The target is the phage head-tail connector protein of Paracoccus sp. MC1862.

Target sequence: MMTVADLQELMAQAGLTGDAPSSDLLLLQQKGDAAQNHIERLLGYRIDAMFGGPGLPPVPEALKEAVLQLACWWFENREAAADRERHLPFGVKDIVNEYRGWTF

Starting binder sequence: SLRARRERVVAEFAALFQRLQIREIEMREAGDPRVEEFAERVEPLGEEAKEAIRRFRKGEVSEEVIRELIAAAERLLREAQ

In silico complex, binder last:
């Protein structure tokens, strides 16, 4: 899977520095992967099928932002808040709606 | 088979429409002032295609109907260059 947000970008979004515990960095990376998978499911396509590959335009910054925001939301709320309705932060929902694919 | 042929025609349209969606995104990111006019032409083509393809898969409309949609998508893509 091509990831749109690397660990350094995830760390910057989460407010972590290079001296954060390795377990936090591993978890943050896992949340980044999960957030991208979730967004792709909502979009109806994998991001690397539309962007970032040979002959394709670059990944829109808005989609990267959506992945970063969702990953960090899940990272910061990795405990009991997960039992509420699965919901997207408001900005992420708007971005997903703007980029949602067409199904034929 | 007939089903396989139909899906190849649908895939041809879908690939062209994906290029239209990509082009719209590129225009929006670049701040192209024509993007809203372009989007207003792409959206009804997509909506018409959803219904036409649904019927085409059932054999209710001919391949020619889908070919006309393909031609319309090609024209929009050329105009957006």
């Amino acid at each position: 899977m091509m990831t749109v947000a690397d660990l350094q970008e995830l760390m910057a979004q989460a407010g972590l520095t290079g001296d954060a515990p390795s377990s936090d960095l591993l978890l943050l990376q896992q949340k980044g992967d999960a957030a991208q998978n979730h967004i792709e499911r909502l979009l109806g396509y994998r991001i690397d099928a539309m962007f970032g590959g040979p002959g394709l335009p670059p990944v829109p910054e808005a989609l990267k932002e959506a992945v970063l925001q969702l990953a960090c939301w899940w990272f910061e709320n990795r405990e009991a808040a997960a039992d509420r309705e699965r919901h997207l932060p408001f900005g992420v929902k708007d971005i997903v709606n703007e980029y949602r694919g067409w199904t034929f | 088979s007939l089903r396989a042929r139909r899906e190849r025609v649908v895939a041809e349209f879908a690939a062209l429409f994906q290029r239209l969606q990509i082009r719209e995104i590129e225009m929006r990111e670049a701040g192209d002032p024509r993007v809203e006019e372009f989007a207003e032409r792409v959206e009804p083509l997509g909506e018409e295609a959803k219904e036409a393809i649904r019927r085409f898969r059932k054999g209710e409309v001919s391949e020619e109907v889908i070919r006309e949609l393909i031609a319309a998508a090609e024209r929009l893509l050329r105009e957006a260059q």

All structures and effects on binding described here are computed predictions, not measurements.

The first round tests Gln21Ser in helix 1 of the binder, where the glutamine lies against target Met50 and hydrogen-bonds to the backbone of target Arg100. The variant's predicted affinity for the target decreases sharply. No reliable bound arrangement emerges, probably because serine is too short to reach either partner. The starting design remains the parent, the best design so far, on which the next substitution is made.

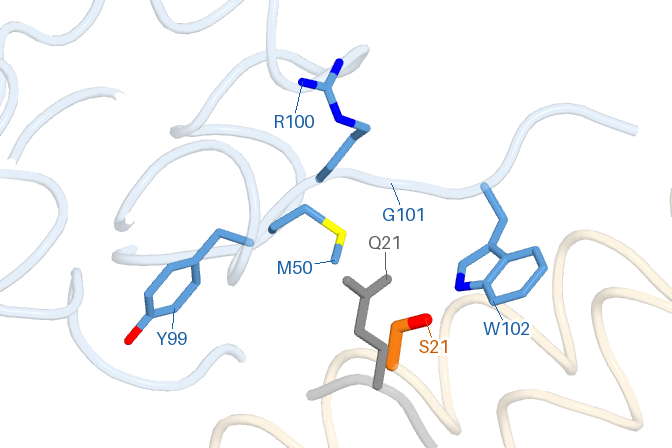
Gln21Ser, with the old side chain in gray, the new one in orange, and target residues including Met50, Arg100 and Trp102 in blue. Here and below, any dashes link polar atoms that lie close in one sampled model; the description keeps to bonds found in a majority of the models.

Gln18Phe replaces a glutamine one helical turn earlier that also touches target Met50. In this variant, the binder's modelled hold on the target is much weaker, and the substitution is dropped. The complex is too uncertain to assign contacts, but a rigid aromatic ring may be hard to accommodate where a flexible, polar side chain sat.

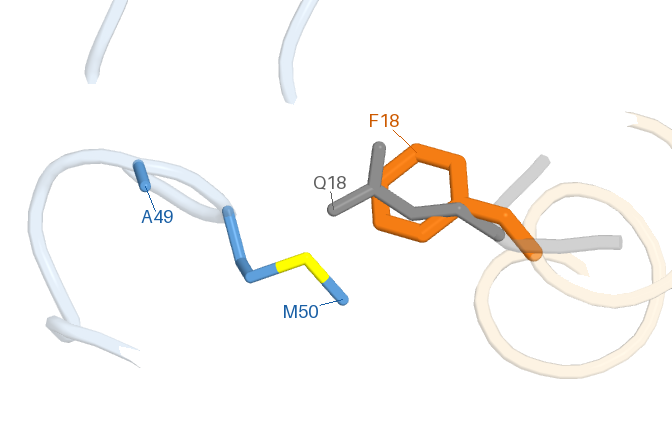
Gln18Phe beside target Ala49 and Met50.

Ile25Phe alters a helix 1 residue that rests on target Phe51 and Tyr99. When it is introduced, the predicted verdict for binding is improvement. The phenylalanine keeps both aromatic partners and also reaches target Met50, while binder Ile22 shifts from target Pro57 to Leu56. The larger, flatter side chain likely covers this hydrophobic patch more fully. The Ile25Phe variant becomes the parent.

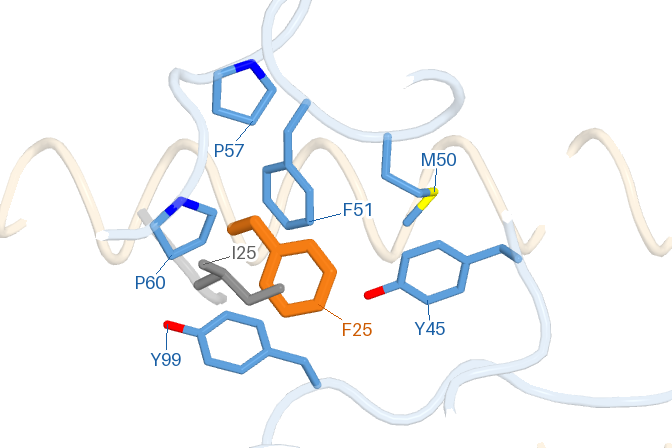
Ile25Phe among target residues including Met50, Phe51 and Tyr99.

The next round returns to binder position 21 with Gln21Pro. In the current parent, the glutamine lies against target Trp102. The computed result is a large regression from the parent, and the binder cannot be placed with confidence. Proline lacks both the glutamine's reach and a backbone amide hydrogen, so it probably distorts helix 1 as well as removing a contact.

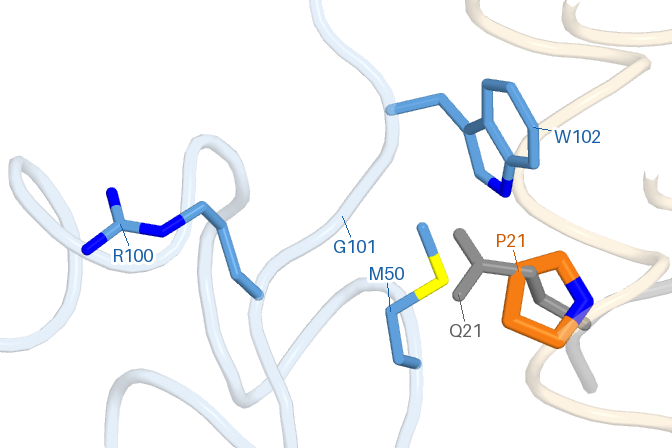
Gln21Pro with target Met50, Arg100, Gly101 and Trp102.

Gln18Arg puts a positive charge on the binder residue that leans on target Met50. In silico, the variant's affinity is on par with the parent's. Arginine preserves the Met50 contact, and salt bridges appear elsewhere, from binder Arg28 to target Glu98 and from binder Glu43 to target Arg100, without a net benefit. Taken with Gln18Phe, this suggests that the position suits a long, flexible side chain with a polar tip. Gln18 is retained.

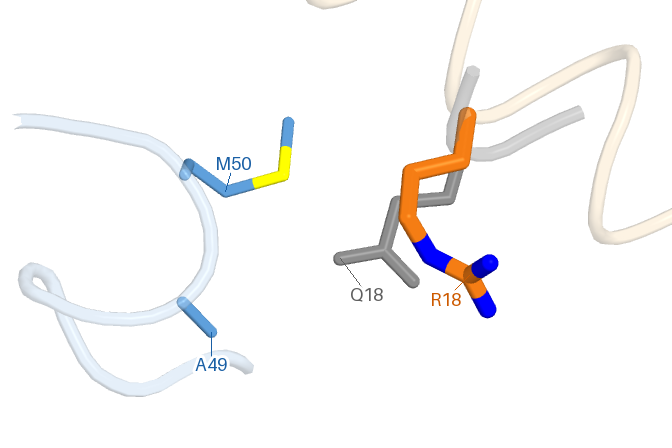
Gln18Arg beside target Ala49 and Met50.

Val42Leu enlarges a residue in binder helix 2 that has no persistent contact with the target. Its predicted effect on binding, judged against the parent, is neutral. Leucine likewise stays clear of the target, which probably explains why this conservative change matters so little. It is not carried forward.

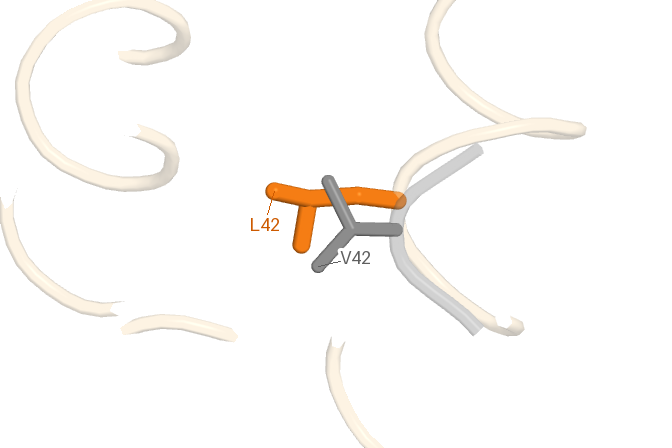
Val42Leu, with no target residue near enough to be drawn.

Ile22Phe changes a helix 1 residue that touches target Met50 and Leu56. The variant's predicted affinity for the target is maintained. The ring meets target Met50 and Pro57, and binder Arg28 gains contacts with target Glu98 and Tyr99. However, binder Gln18 and Phe25 lose target Met50, binder Glu26 loses target Pro57, and binder Glu36 approaches the like-charged target Glu98. Gains and losses appear to cancel, and the parent keeps Ile22.

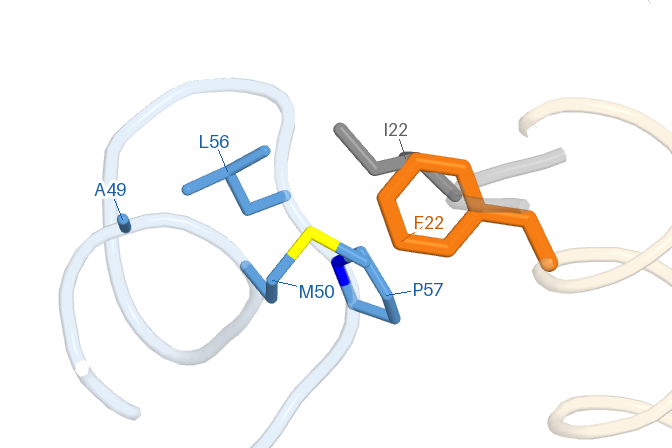
Ile22Phe with target Ala49, Met50, Leu56 and Pro57.

Ile53Val shortens a helix 2 side chain that sits against Phe104, the last residue of the target sequence. The binder's modelled hold on the target is essentially unchanged. Valine only grazes the ring, which suggests that close packing from this position is not critical. The parent stays as it is.

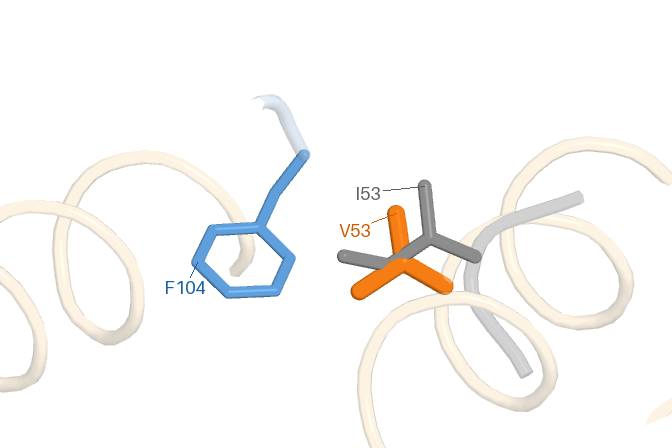
Ile53Val beside target Phe104.

Phe17Arg replaces a helix 1 aromatic residue in contact with both Trp102 and Phe104 of the target. With this substitution, the prediction for binding is severe impairment, and no dependable model of the complex results. The likely cause is the cost of burying a charged group in a largely nonpolar site.

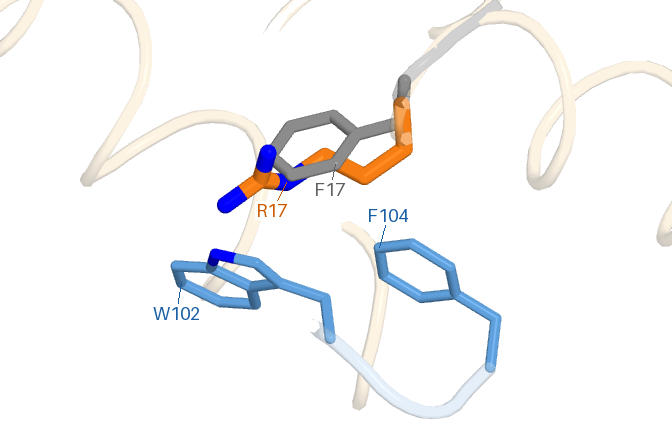
Phe17Arg laid onto the parent's pose, with target Trp102 and Phe104.

Arg57Lys exchanges one basic residue for another in helix 2, where the arginine hydrogen-bonds to the backbone of target Phe104. The computed result is no appreciable change from the parent. Lysine makes the same kind of bond, so either long, positively charged donor seems able to serve here. Arg57 is kept.

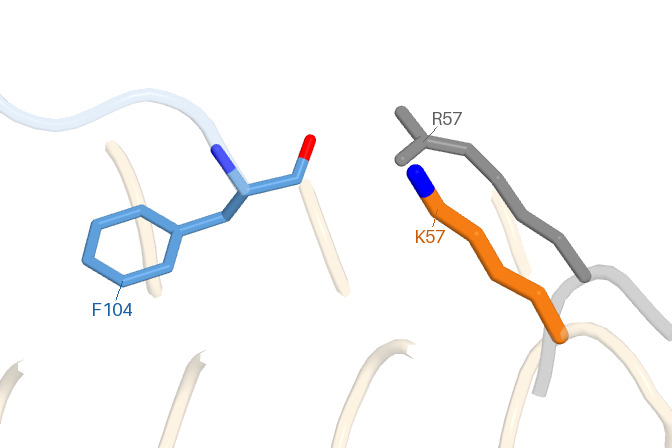
Arg57Lys beside target Phe104.

Phe17Met revisits the binder phenylalanine that lies against target Trp102 and Phe104. In silico, the variant's affinity improves greatly over the parent's. Methionine retains both partners, and target Phe104 now touches binder Ala14 instead of binder Val10. Unlike arginine, methionine is nonpolar, and it is slimmer and more flexible than phenylalanine, so it may let the two target rings settle more comfortably against the binder. Phe17Met/Ile25Phe becomes the parent.

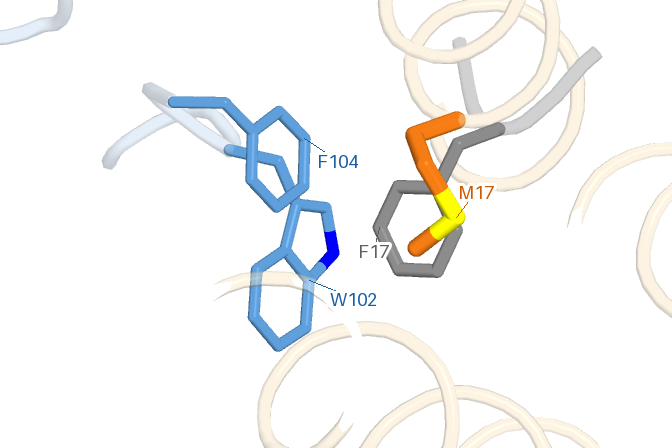
Phe17Met with target Trp102 and Phe104.

Gly46Met adds a side chain at a point on helix 2 that only brushes target Trp102 and Phe104. The predicted effect on binding, judged against the new parent, is a large reduction. The binder no longer adopts a well-defined position on the target. Glycine probably leaves room for the two rings, and methionine would compete for that space.

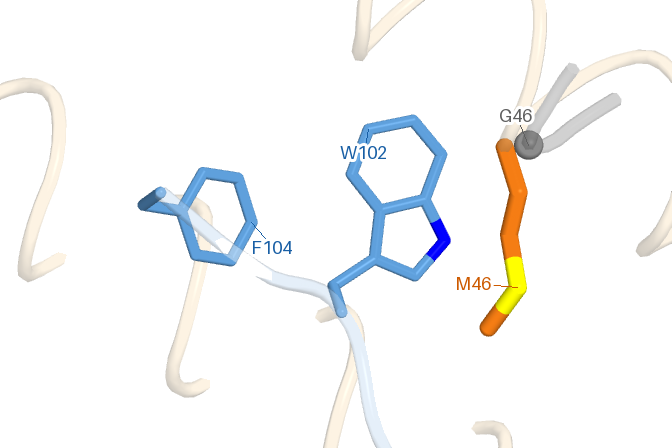
Gly46Met with target Trp102 and Phe104.

Ala14Tyr enlarges the small helix 1 residue that now touches target Phe104. The variant's predicted affinity for the target decreases. Tyrosine still contacts Phe104, so the contacts alone do not explain the loss, although its bulk may make the fit less favorable. Ala14 stays.

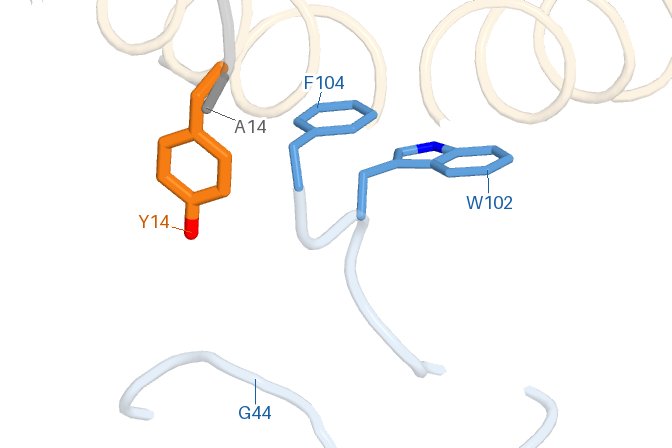
Ala14Tyr with target Gly44, Trp102 and Phe104.

Ala49Phe changes the binder alanine that meets target Phe104 from helix 2. In this variant, the binder's modelled hold on the target is much weaker, and the parent is retained. The new ring still touches Phe104, and no altered contact accounts for the drop. One possibility is that it crowds the space in which the target's ring sits.

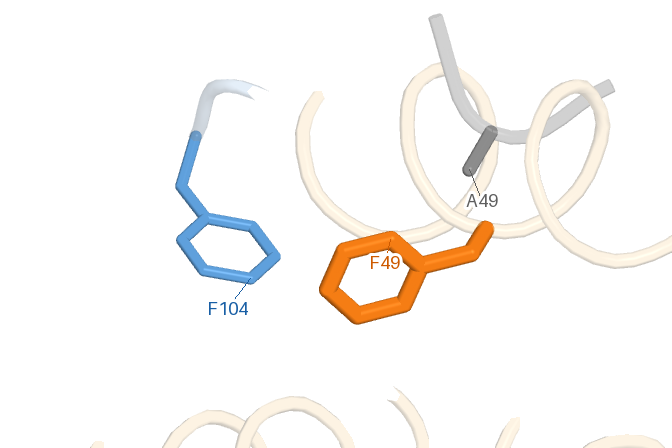
Binder substitution Ala49Phe beside target Phe104.

Ile22Phe is tested again, now on the parent carrying Met17, in which the isoleucine still touches target Met50 and Leu56. The predicted verdict for binding is severe impairment, with no trustworthy bound arrangement from which to read a cause. The same substitution is neutral on the earlier parent, which differs only in having Phe17. Tolerance of a ring at position 22 thus appears to depend on context, perhaps because the rearrangement seen earlier is incompatible with the fit around Met17.

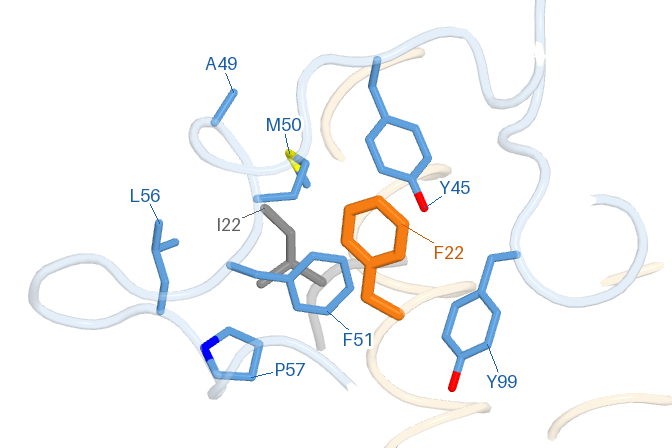
Ile22Phe among target residues including Met50, Phe51, Leu56 and Pro57.

Gln21Phe replaces the binder glutamine that, in this parent, touches target Met50 and hydrogen-bonds to the backbone of target Arg100. The computed result is a large regression from the parent, and the binder's placement becomes uncertain. A phenylalanine side chain is bulkier and cannot make that bond. Since serine and proline also fare badly, the site probably depends on glutamine's combination of length and a polar amide.

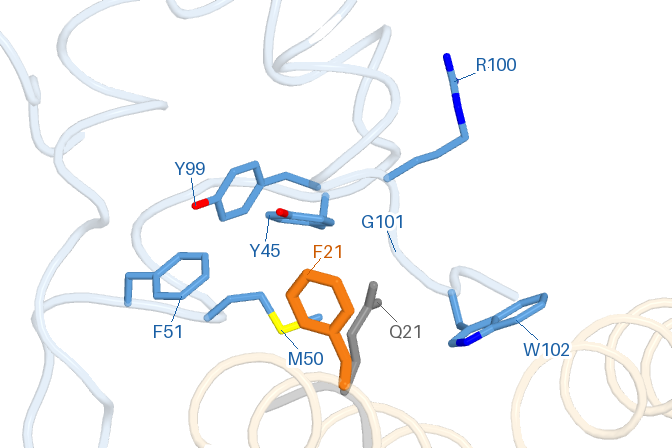
Gln21Phe among target residues including Met50, Tyr99, Arg100 and Trp102.

Gly46Gln places a polar side chain where the binder glycine lightly touches target Trp102 and Phe104. In silico, the variant's affinity declines steeply relative to the parent's, and no convincing complex is obtained. Polar glutamine and nonpolar methionine give the same result, which points to size as the likely problem.

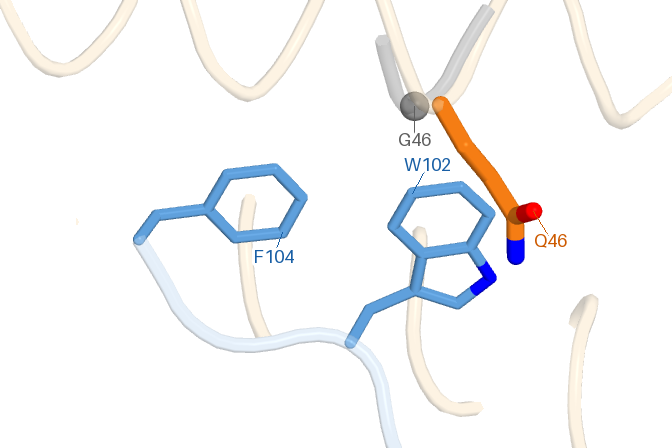
Gly46Gln laid onto the parent's pose, with target Trp102 and Phe104.

Glu47Arg reverses the charge of a helix 2 residue that lies along target Trp102. The predicted effect on binding, judged against the parent, is a reduction. Arginine makes only glancing contact with Trp102, and binder Phe13 loses target Phe104, although binder Lys50 gains a hydrogen bond to the backbone of target Thr103. Looser packing around the two rings seems to outweigh the new bond, and Glu47 is retained.

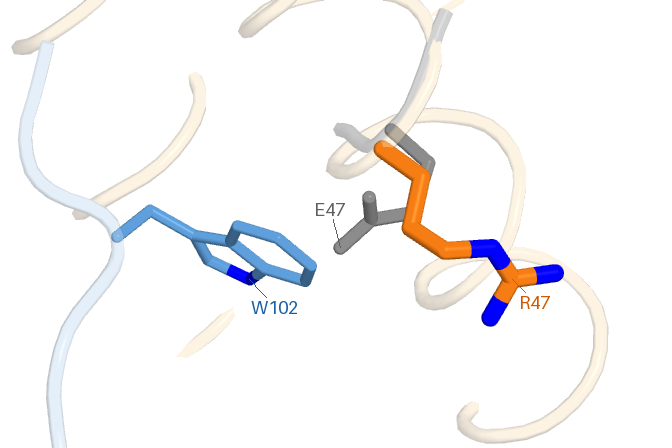
Glu47Arg beside target Trp102.

The best design overall is Phe17Met/Ile25Phe, which is predicted to bind much better than the starting design and has a confidently modelled interface.

Final binder sequence: SLRARRERVVAEFAALMQRLQIREFEMREAGDPRVEEFAERVEPLGEEAKEAIRRFRKGEVSEEVIRELIAAAERLLREAQ

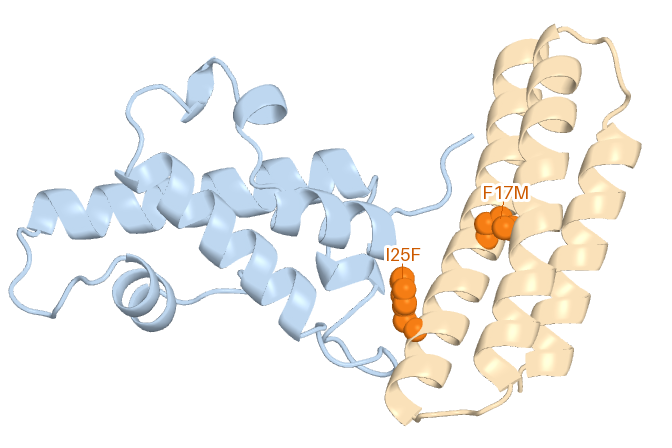
The final complex, with the target in pale blue, the binder in pale orange, and the substituted binder side chains Met17 and Phe25 as orange spheres.

The predictions favor a binder that gives the target's loop residues Trp102 and Phe104 a nonpolar seat with enough room. Binder Met17 and Lys50 touch both rings, Phe13, Ala14, Ala49 and Ile53 surround target Phe104, and binder Glu43 and Glu47 flank target Trp102. At binder position 17, flexible, hydrophobic methionine does best of the residues tried. Small residues are favored nearby, with glycine at 46 and alanine at 14 and 49. Glutamate is preferred to arginine at 47, whereas 53 accepts isoleucine or valine, and either arginine or lysine at 57 supplies the hydrogen bond to the target backbone.

On the patch formed by target Met50, Phe51, Leu56 and Tyr99, the predictions favor an aromatic ring at binder position 25, isoleucine at 22 and a flexible polar residue at 18. Binder Gln21 links this patch to the backbone of target Arg100 and is best left in place. The changes to avoid are a positive charge at 17 or 47, added bulk at 14, 46 or 49, a ring at 18, serine, proline or phenylalanine at 21, and a ring at 22 once Met17 is present.